A binder for the EfeO-type cupredoxin-like domain-containing protein from Corynebacterium faced a chemically mixed site. Its strands and an adjoining helical segment placed apolar side chains close to acidic and basic ones. Covering apolar surface is generally favorable, but stripping water from charged groups carries a cost, and a nanobody had to balance the two.

Target sequence: MALLAVLGVAGVNLLHERRAPTPADQIFAVDVDVEGMHFIPDSVEVPAGKYLVIDLHNGDDQAHDLKVGDVETGRIEPGKSAKLNVGTVTKPIAGYCTIAGHKMRGMTFEVGVAQA

Starting nanobody sequence: QVQLVESGGGLVQAGGSLRLSCAASGRTFSNYAMGWFRQAPGKEREFVAAISRSGRITYYADSVKGRFTISRDNAKNTVYLQMNSLKPEDTAVYYCAAVDGASYYAGLSDEYDYWGQGTQVTVSS

Co-folded model of the target and the binder:
């Protein structure tokens, strides 16, 4: 399968980065709200090498999700929240809502890397 | 913007339990991530536990994992720390803290904007 082939070398790195809980001083938490088919904020700058965790709350009146790289929240109904363990961030990562048409309408989320 | 008041501290024997409460003033409690920190005499303030705005994500210092549980009740504007299997080294002043921002290091005290006055926990051997 194409996904399994992608998970060969890079997938091992991603699984390793997401798997281990890290000391709390290495966890970079971001609270993100969804309103009007937008992520708020729609980007985050993460210090290099820190473990990104997103707490996503859907304050919109329709369902949404968030995919960042190869991890995703799954469907989040209006008024509900979900946790996304993005993992250790060493390079920029693109994110978006996977519901049809939402990415094209600008429902995107960017993970950048900040100097520590 | 928010005032935090801890309660529930006291003297307890080793192996015992305590539940700390932190009452927050204000209608915006649900907008804050919350944390518990502690400081023993002569030591630096150290991270204990934190909880996200929604309450779905919790973080713990390694020294308390499996013994302490952080929780929150947004309807009551309150965050809790259930402390089980207490040890003399848990003796400290425990502080409740809140983050006024969308992103933060969960375990770094400098990330927290509002602080309570603390409640003393003393664990006797």

All structures and binding outcomes described here were computed, and none was measured. Residues were numbered sequentially along each chain, without an antibody numbering scheme. Each mutant was made from, and compared with, the best design at that point, called the incumbent. Substitutions were always in the binder, whose complementarity-determining loops are abbreviated CDR.

## Mutant 1: position 108

Changing leucine 108 to isoleucine in CDR3 left predicted binding essentially unchanged. The substitution moved a branch point while preserving size and hydrophobicity. Neither nanobody could be placed reliably on the target, and the starting design remained the incumbent.

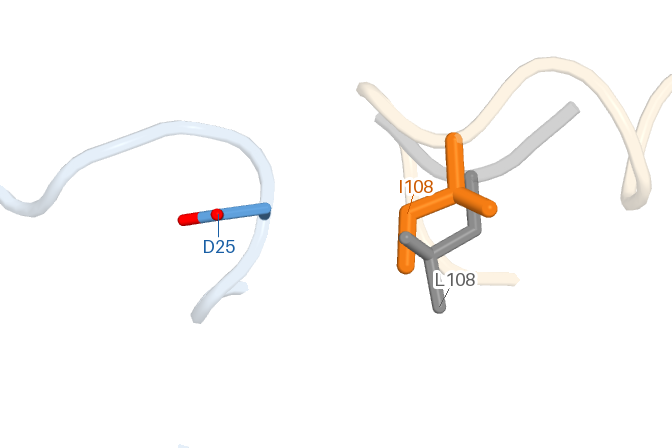
Leucine 108 to isoleucine is shown with target Asp25, with the old side chain in gray, the new one in orange and the target in blue. These views use one predicted model apiece and draw its polar contacts as dashes; the text counts only contacts that most of the models share.

## Mutant 2: position 101

The predicted effect of glycine 101 to tyrosine in CDR3 was negative. A large aromatic residue replaced the most flexible one, but with no dependable binding geometry for either design, contacts could not explain the loss.

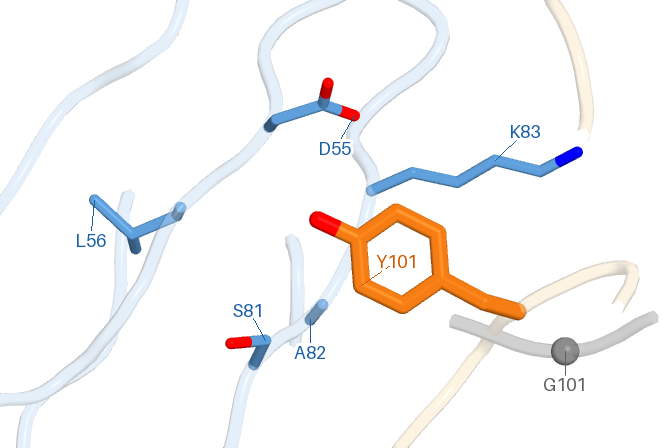
Glycine 101 to tyrosine is shown with target Asp55, Ser81 and Lys83, with the old binder laid onto the new pose.

## Mutant 3: position 106

Alanine 106 to serine, which added a hydroxyl group to CDR3, reduced predicted binding. The nanobody's placement was still uncertain, leaving the cause unresolved, and the starting design was kept.

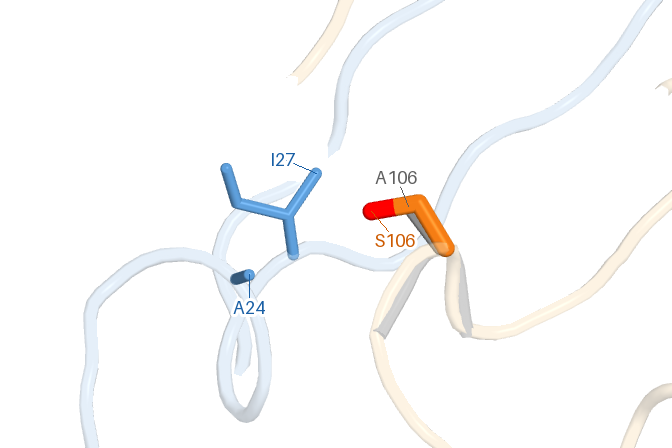
Alanine 106 to serine is shown with target Ala24 and Ile27.

## Mutant 4: positions 54, 105 and 111

Serine 54 to leucine in CDR2 was combined with tyrosine 105 to methionine and glutamate 111 to glycine in CDR3, and predicted binding was greatly improved. A well-defined complex emerged, in which binder Met105 lay against target Ile27, Phe28 and Lys50. Binder Leu54 and Gly111 made no persistent contact with the target.

The flexible methionine may have suited that largely apolar patch, or removing the glutamate may have altered the loop's shape or eased repulsion from an acidic target. This comparison could not separate the contributions. All three substitutions passed into the new incumbent.

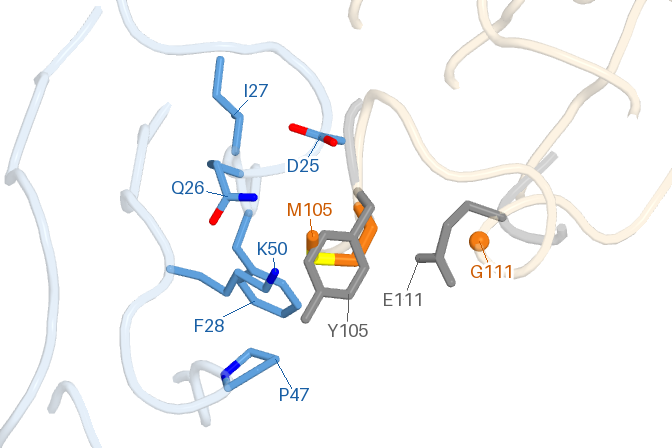
Tyrosine 105 to methionine and glutamate 111 to glycine are shown with target Ile27, Phe28 and Lys50.

## Mutant 5: position 52

Serine 52 to methionine in CDR2 had a strongly negative predicted effect. The serine had only grazed target Asp31 and Asp55, yet with methionine the complex was no longer reliably defined. A long apolar chain was probably hard to accommodate beside these carboxylates.

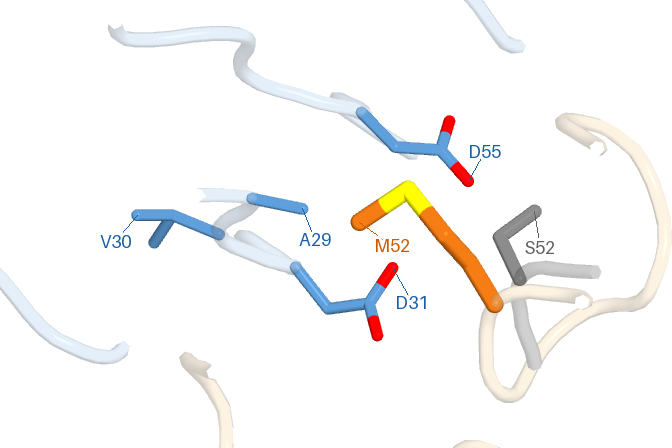
Serine 52 to methionine is shown with target Asp31 and Asp55.

## Mutant 6: position 103

Predicted binding was about the same after serine 103 to alanine in CDR3. Serine had rested against target Phe28 and Val30, whereas alanine reached only Phe28, and binder Ala106 lost its packing against target Ile27. The hydroxyl appeared dispensable, but its removal offered no advantage and the incumbent stood.

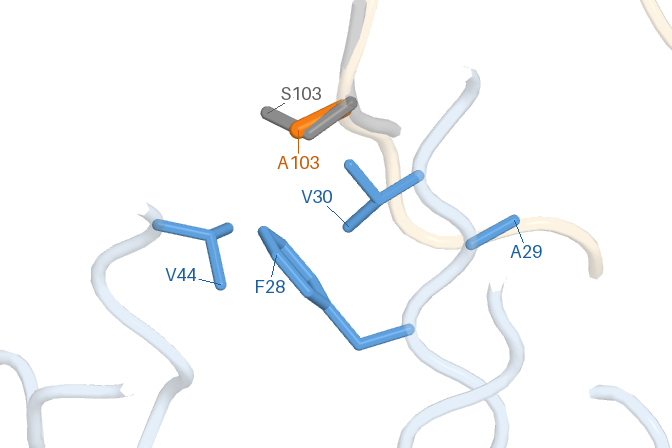
Serine 103 to alanine is shown with target Phe28 and Val30.

## Mutant 7: position 53

Arginine 53 to tyrosine in CDR2 reduced predicted binding. Arginine had packed against target Asp31 and formed salt bridges with Asp31 and Asp33. Tyrosine preserved the packing but could not pair with the charges, which probably outweighed a new contact between binder Met105 and target Gln26.

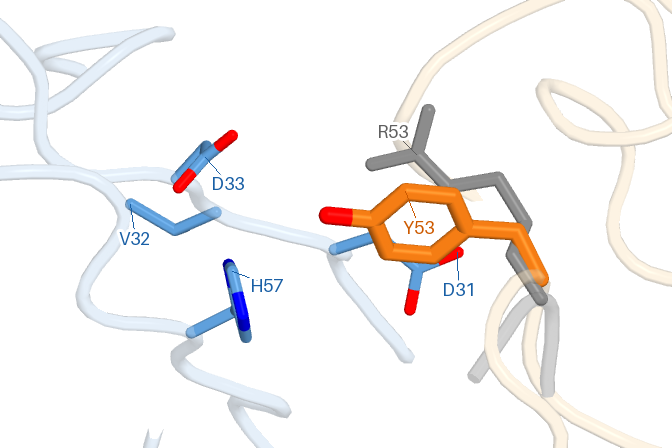
Arginine 53 to tyrosine is shown with target Asp31 and Asp33.

## Mutant 8: position 56

For arginine 56 to tryptophan in CDR2, the predicted effect was negative. The arginine had lain against target Ser81, while the indole only brushed target Asp55 and Ala82. A rigid, neutral ring seemed less suited to this polar surface than a flexible, cationic chain.

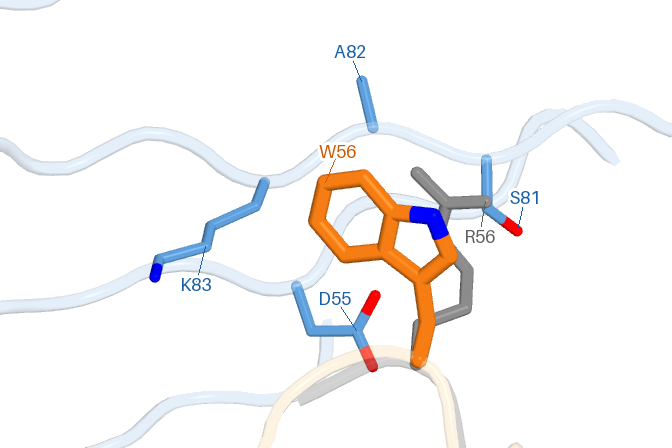
Arginine 56 to tryptophan is shown with target Asp55, Ser81 and Ala82.

## Mutant 9: position 54

Leucine 54 to serine restored the starting residue in CDR2 and improved predicted binding. Leucine had found no lasting partner, whereas serine formed a hydrogen bond to target Asp55, the likely source of the gain. The reversion also suggested that the advance in mutant 4 had come from one or both CDR3 substitutions. This mutant became the incumbent.

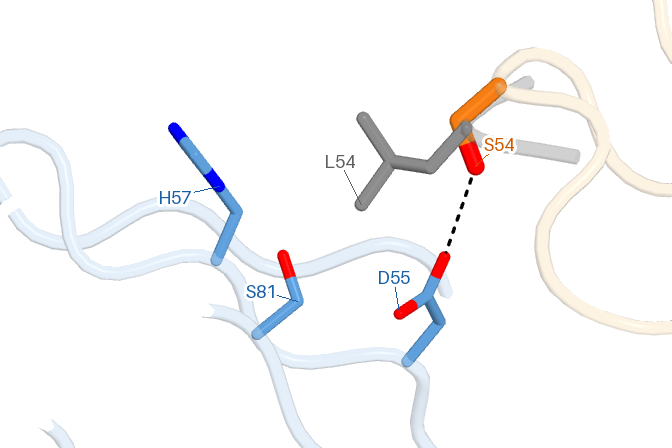
Leucine 54 to serine is shown with target Asp55, His57 and Ser81.

## Mutant 10: positions 52, 103 and 107

Together, serine 52 to threonine in CDR2 and serine 103 to tyrosine and glycine 107 to aspartate in CDR3 greatly reduced predicted binding. Threonine, like serine, only skimmed target Asp31 and Asp55. The tyrosine kept the contacts with target Phe28 and Val30 and extended to Val44. The glycine's main-chain hydrogen bond with target Ala24 disappeared, and the aspartate instead packed against target Gln26 and Ile27 and bonded to the Ile27 backbone.

Binder Met105 gained contact with target Gln26, but binder Phe47, in the framework, and Leu108 lost their packing against target Ala24 and Asp25, respectively. Disengagement from this helical segment may have caused the decline, although no single substitution could be blamed.

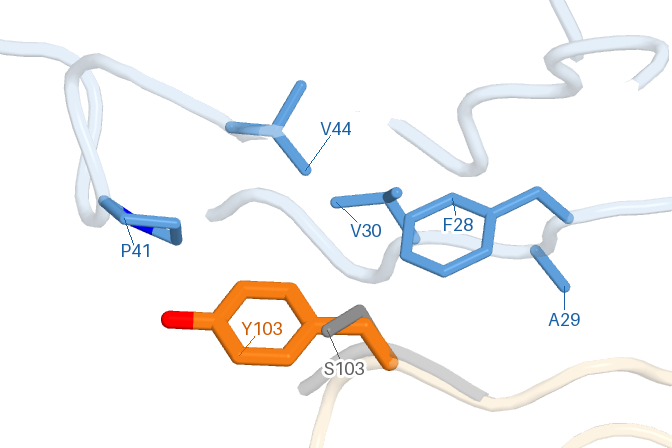
Serine 103 to tyrosine is shown with target Phe28, Val30 and Val44.

## Mutant 11: positions 99, 103 and 105

Valine 99 to alanine, serine 103 to alanine and methionine 105 to tyrosine, all in CDR3, had a roughly neutral predicted effect. Neither residue at binder position 99 engaged the target consistently, and position 103 kept its contacts with target Phe28 and Val30. Tyrosine covered target Phe28 and Lys50, as methionine had, and also reached Pro47.

Unless opposing effects had cancelled, methionine was therefore not essential. That pointed indirectly to binder Gly111 as a contributor in mutant 4, though it was never tested alone. The incumbent was retained.

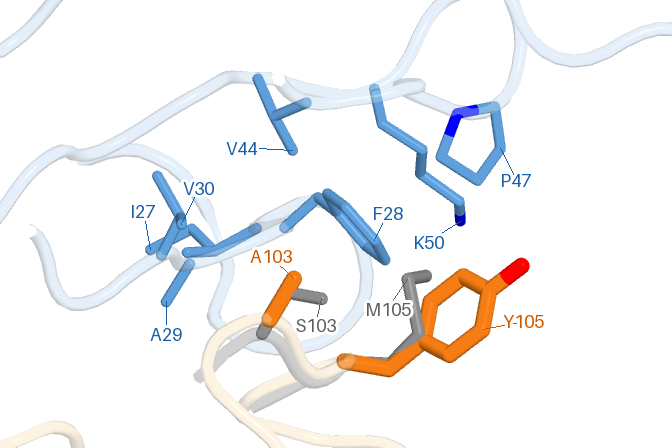
Methionine 105 to tyrosine and serine 103 to alanine are shown with target Phe28, Val30, Pro47 and Lys50.

## Mutant 12: position 53

Predicted binding was sharply reduced by arginine 53 to threonine in CDR2. A salt bridge with target Asp31 gave way to a hydrogen bond from a short, neutral side chain. Taken with the earlier tyrosine, this suggested that the position needed positive charge within reach of the carboxylate.

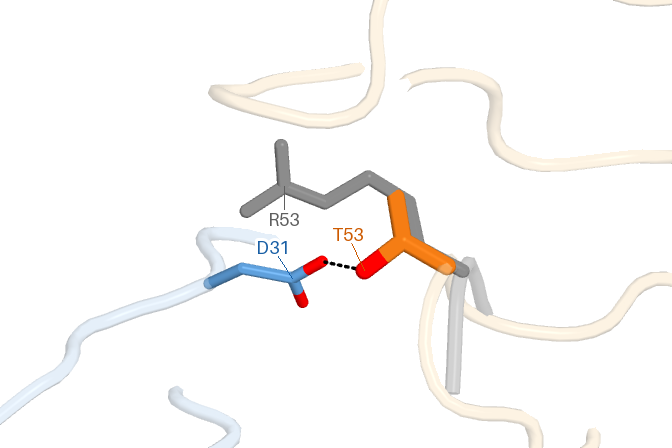
Arginine 53 to threonine is shown with target Asp31.

## Mutant 13: position 52

The predicted effect of serine 52 to asparagine in CDR2 was positive. Where serine had made only glancing contact, asparagine formed hydrogen bonds to target Asp31 and Asp55 and packed against Asp31. Its amide apparently had the reach and donor capacity to bridge the aspartates, and it was carried into the new incumbent.

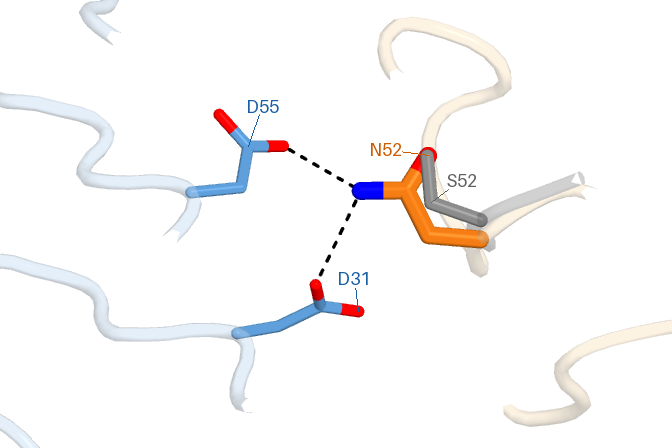
Serine 52 to asparagine is shown with target Asp31 and Asp55.

## Mutant 14: position 106

Alanine 106 to proline in CDR3 improved predicted binding. Alanine had packed against target Ile27 and shared a main-chain hydrogen bond with it. Proline, which has no amide hydrogen, lacked that bond but covered both Ile27 and Ala29. Packing against target Asp31 passed from binder Asn52 to Arg53, while binder Tyr59 and Leu108 lost contacts with target Ala29 and Asp25, respectively.

A compact apolar ring that also stiffened the loop may have more than repaid these losses. The mutant became the incumbent.

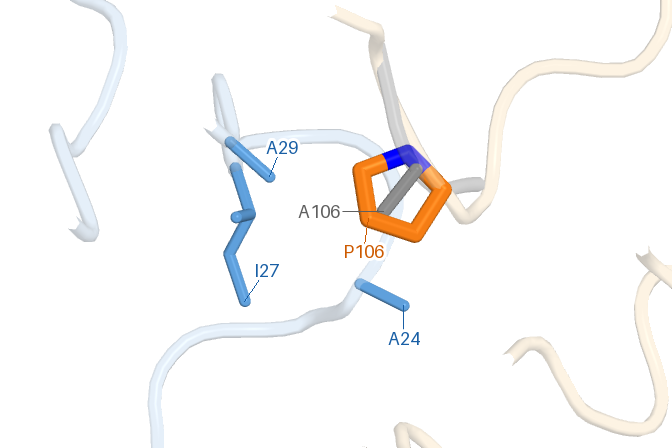
Alanine 106 to proline is shown with target Ala24, Ile27 and Ala29.

## Mutant 15: position 52

With asparagine 52 to histidine in CDR2, predicted binding was reduced. Histidine packed against target Ala29 and Asp31 and kept the hydrogen bond to Asp31, but not the one to Asp55. Binder Leu108 regained target Asp25, and binder Met105 lost target Lys50. Bridging the aspartates appeared more valuable than extra packing, and asparagine stayed.

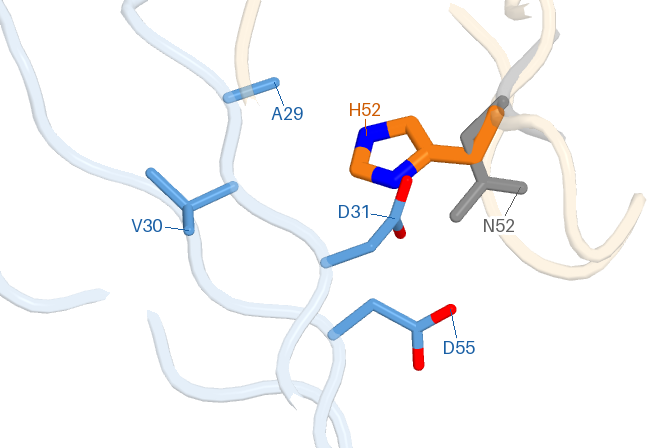
Asparagine 52 to histidine is shown with target Ala29, Asp31 and Asp55.

## Mutant 16: position 106

Proline 106 to phenylalanine in CDR3 had a large negative predicted effect. Phenylalanine still covered target Ile27 and Ala29 and restored the main-chain bond with Ile27, while binder Ile57 and Leu108 gained contacts with target Val53 and Asp25, respectively. The contacts thus did not explain the result; excess bulk or lost backbone rigidity may have been responsible.

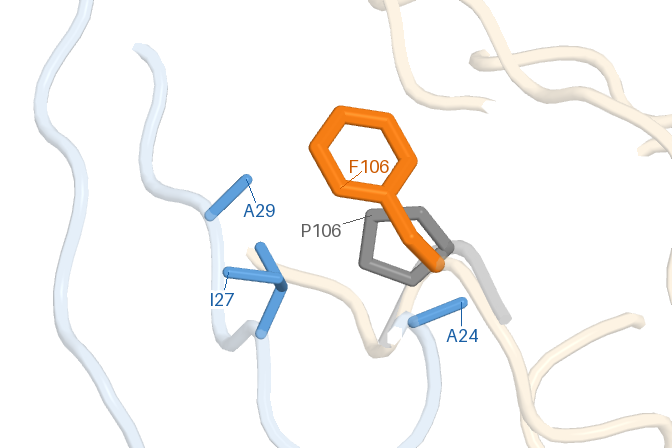
Proline 106 to phenylalanine is shown with target Ala24, Ile27 and Ala29.

## Mutant 17: positions 56, 57 and 106

Arginine 56 to isoleucine and isoleucine 57 to phenylalanine in CDR2, joined by proline 106 to isoleucine in CDR3, reduced predicted binding. In the incumbent, Arg56 had packed against target Asp55 and Ser81, with a salt bridge to the former and a hydrogen bond to the latter. Its replacement merely grazed target His57 and Ser81. The phenylalanine added target Ser81 and Ala82 to existing contacts with Asp55 and Lys83. Binder Ile106 kept proline's packing and recovered the main-chain bond with target Ile27.

Elsewhere, binder Tyr59 gained a hydrogen bond to target Asp55 and contact with Lys83, binder Asn52 packed against target Asp31, and binder Tyr104 lost its packing against target Ala29. Binder Asn52 and Ser54 both lost their hydrogen bonds to target Asp55. Erosion of that polar network was a plausible cause, but the substitutions were not tested separately.

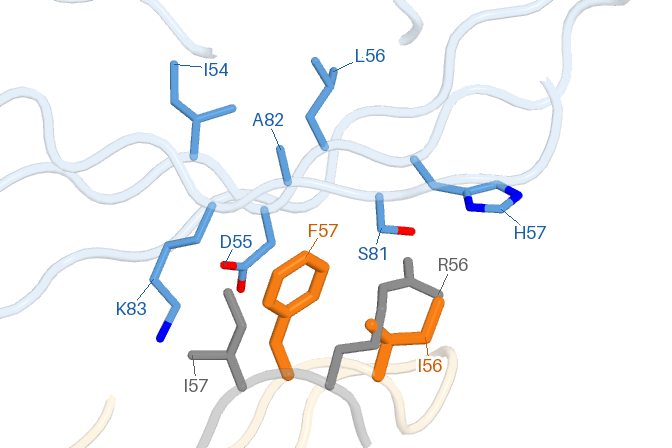
Isoleucine 57 to phenylalanine and arginine 56 to isoleucine are shown with target Asp55, His57, Ser81 and Lys83.

## The resulting design and the target's preferences

Mutant 14 was the best design overall, with a confidently modelled interface and predicted binding greatly improved over the start. It carried serine 52 to asparagine, tyrosine 105 to methionine, alanine 106 to proline and glutamate 111 to glycine.

Final nanobody sequence: QVQLVESGGGLVQAGGSLRLSCAASGRTFSNYAMGWFRQAPGKEREFVAAINRSGRITYYADSVKGRFTISRDNAKNTVYLQMNSLKPEDTAVYYCAAVDGASYMPGLSDGYDYWGQGTQVTVSS

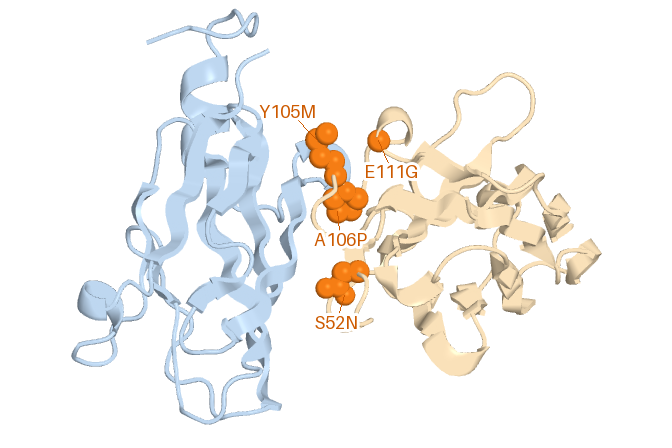
The whole final complex is shown with the target in pale blue, the binder in pale orange and the side chains that differ from the start as orange spheres.

In CDR2, the predictions favored hydrogen-bond donors and positive charge facing target Asp31 and Asp55. Binder Asn52 bridged these aspartates, Ser54 bonded to Asp55, and Arg53 and Arg56 formed salt bridges with Asp31 and Asp55, respectively. Alongside them, binder Ile57 lay against target Asp55 and Lys83, and binder Tyr59 against target Ile27.

In CDR3, the favored arrangement combined backbone pairing with mostly apolar packing. Binder Ala102, Tyr104 and Gly107 made main-chain hydrogen bonds with target Asp31, Ala29 and Ala24, respectively, and the binder's framework Phe47 also met Ala24. Proline was the preferred residue tried at binder position 106, over target Ile27 and Ala29. Near target Phe28, serine or alanine served at binder position 103, and methionine or apparently tyrosine at 105. Binder Gly111 may have helped indirectly.

The predictions disfavored neutral replacements for the binder's Arg53 and Arg56, methionine or histidine at position 52, leucine at 54 and phenylalanine at 106. Larger side chains often added contacts without improving modelled binding, so the better guide was to preserve the polar network around the target's aspartates and the fit of CDR3 along its strand and helix.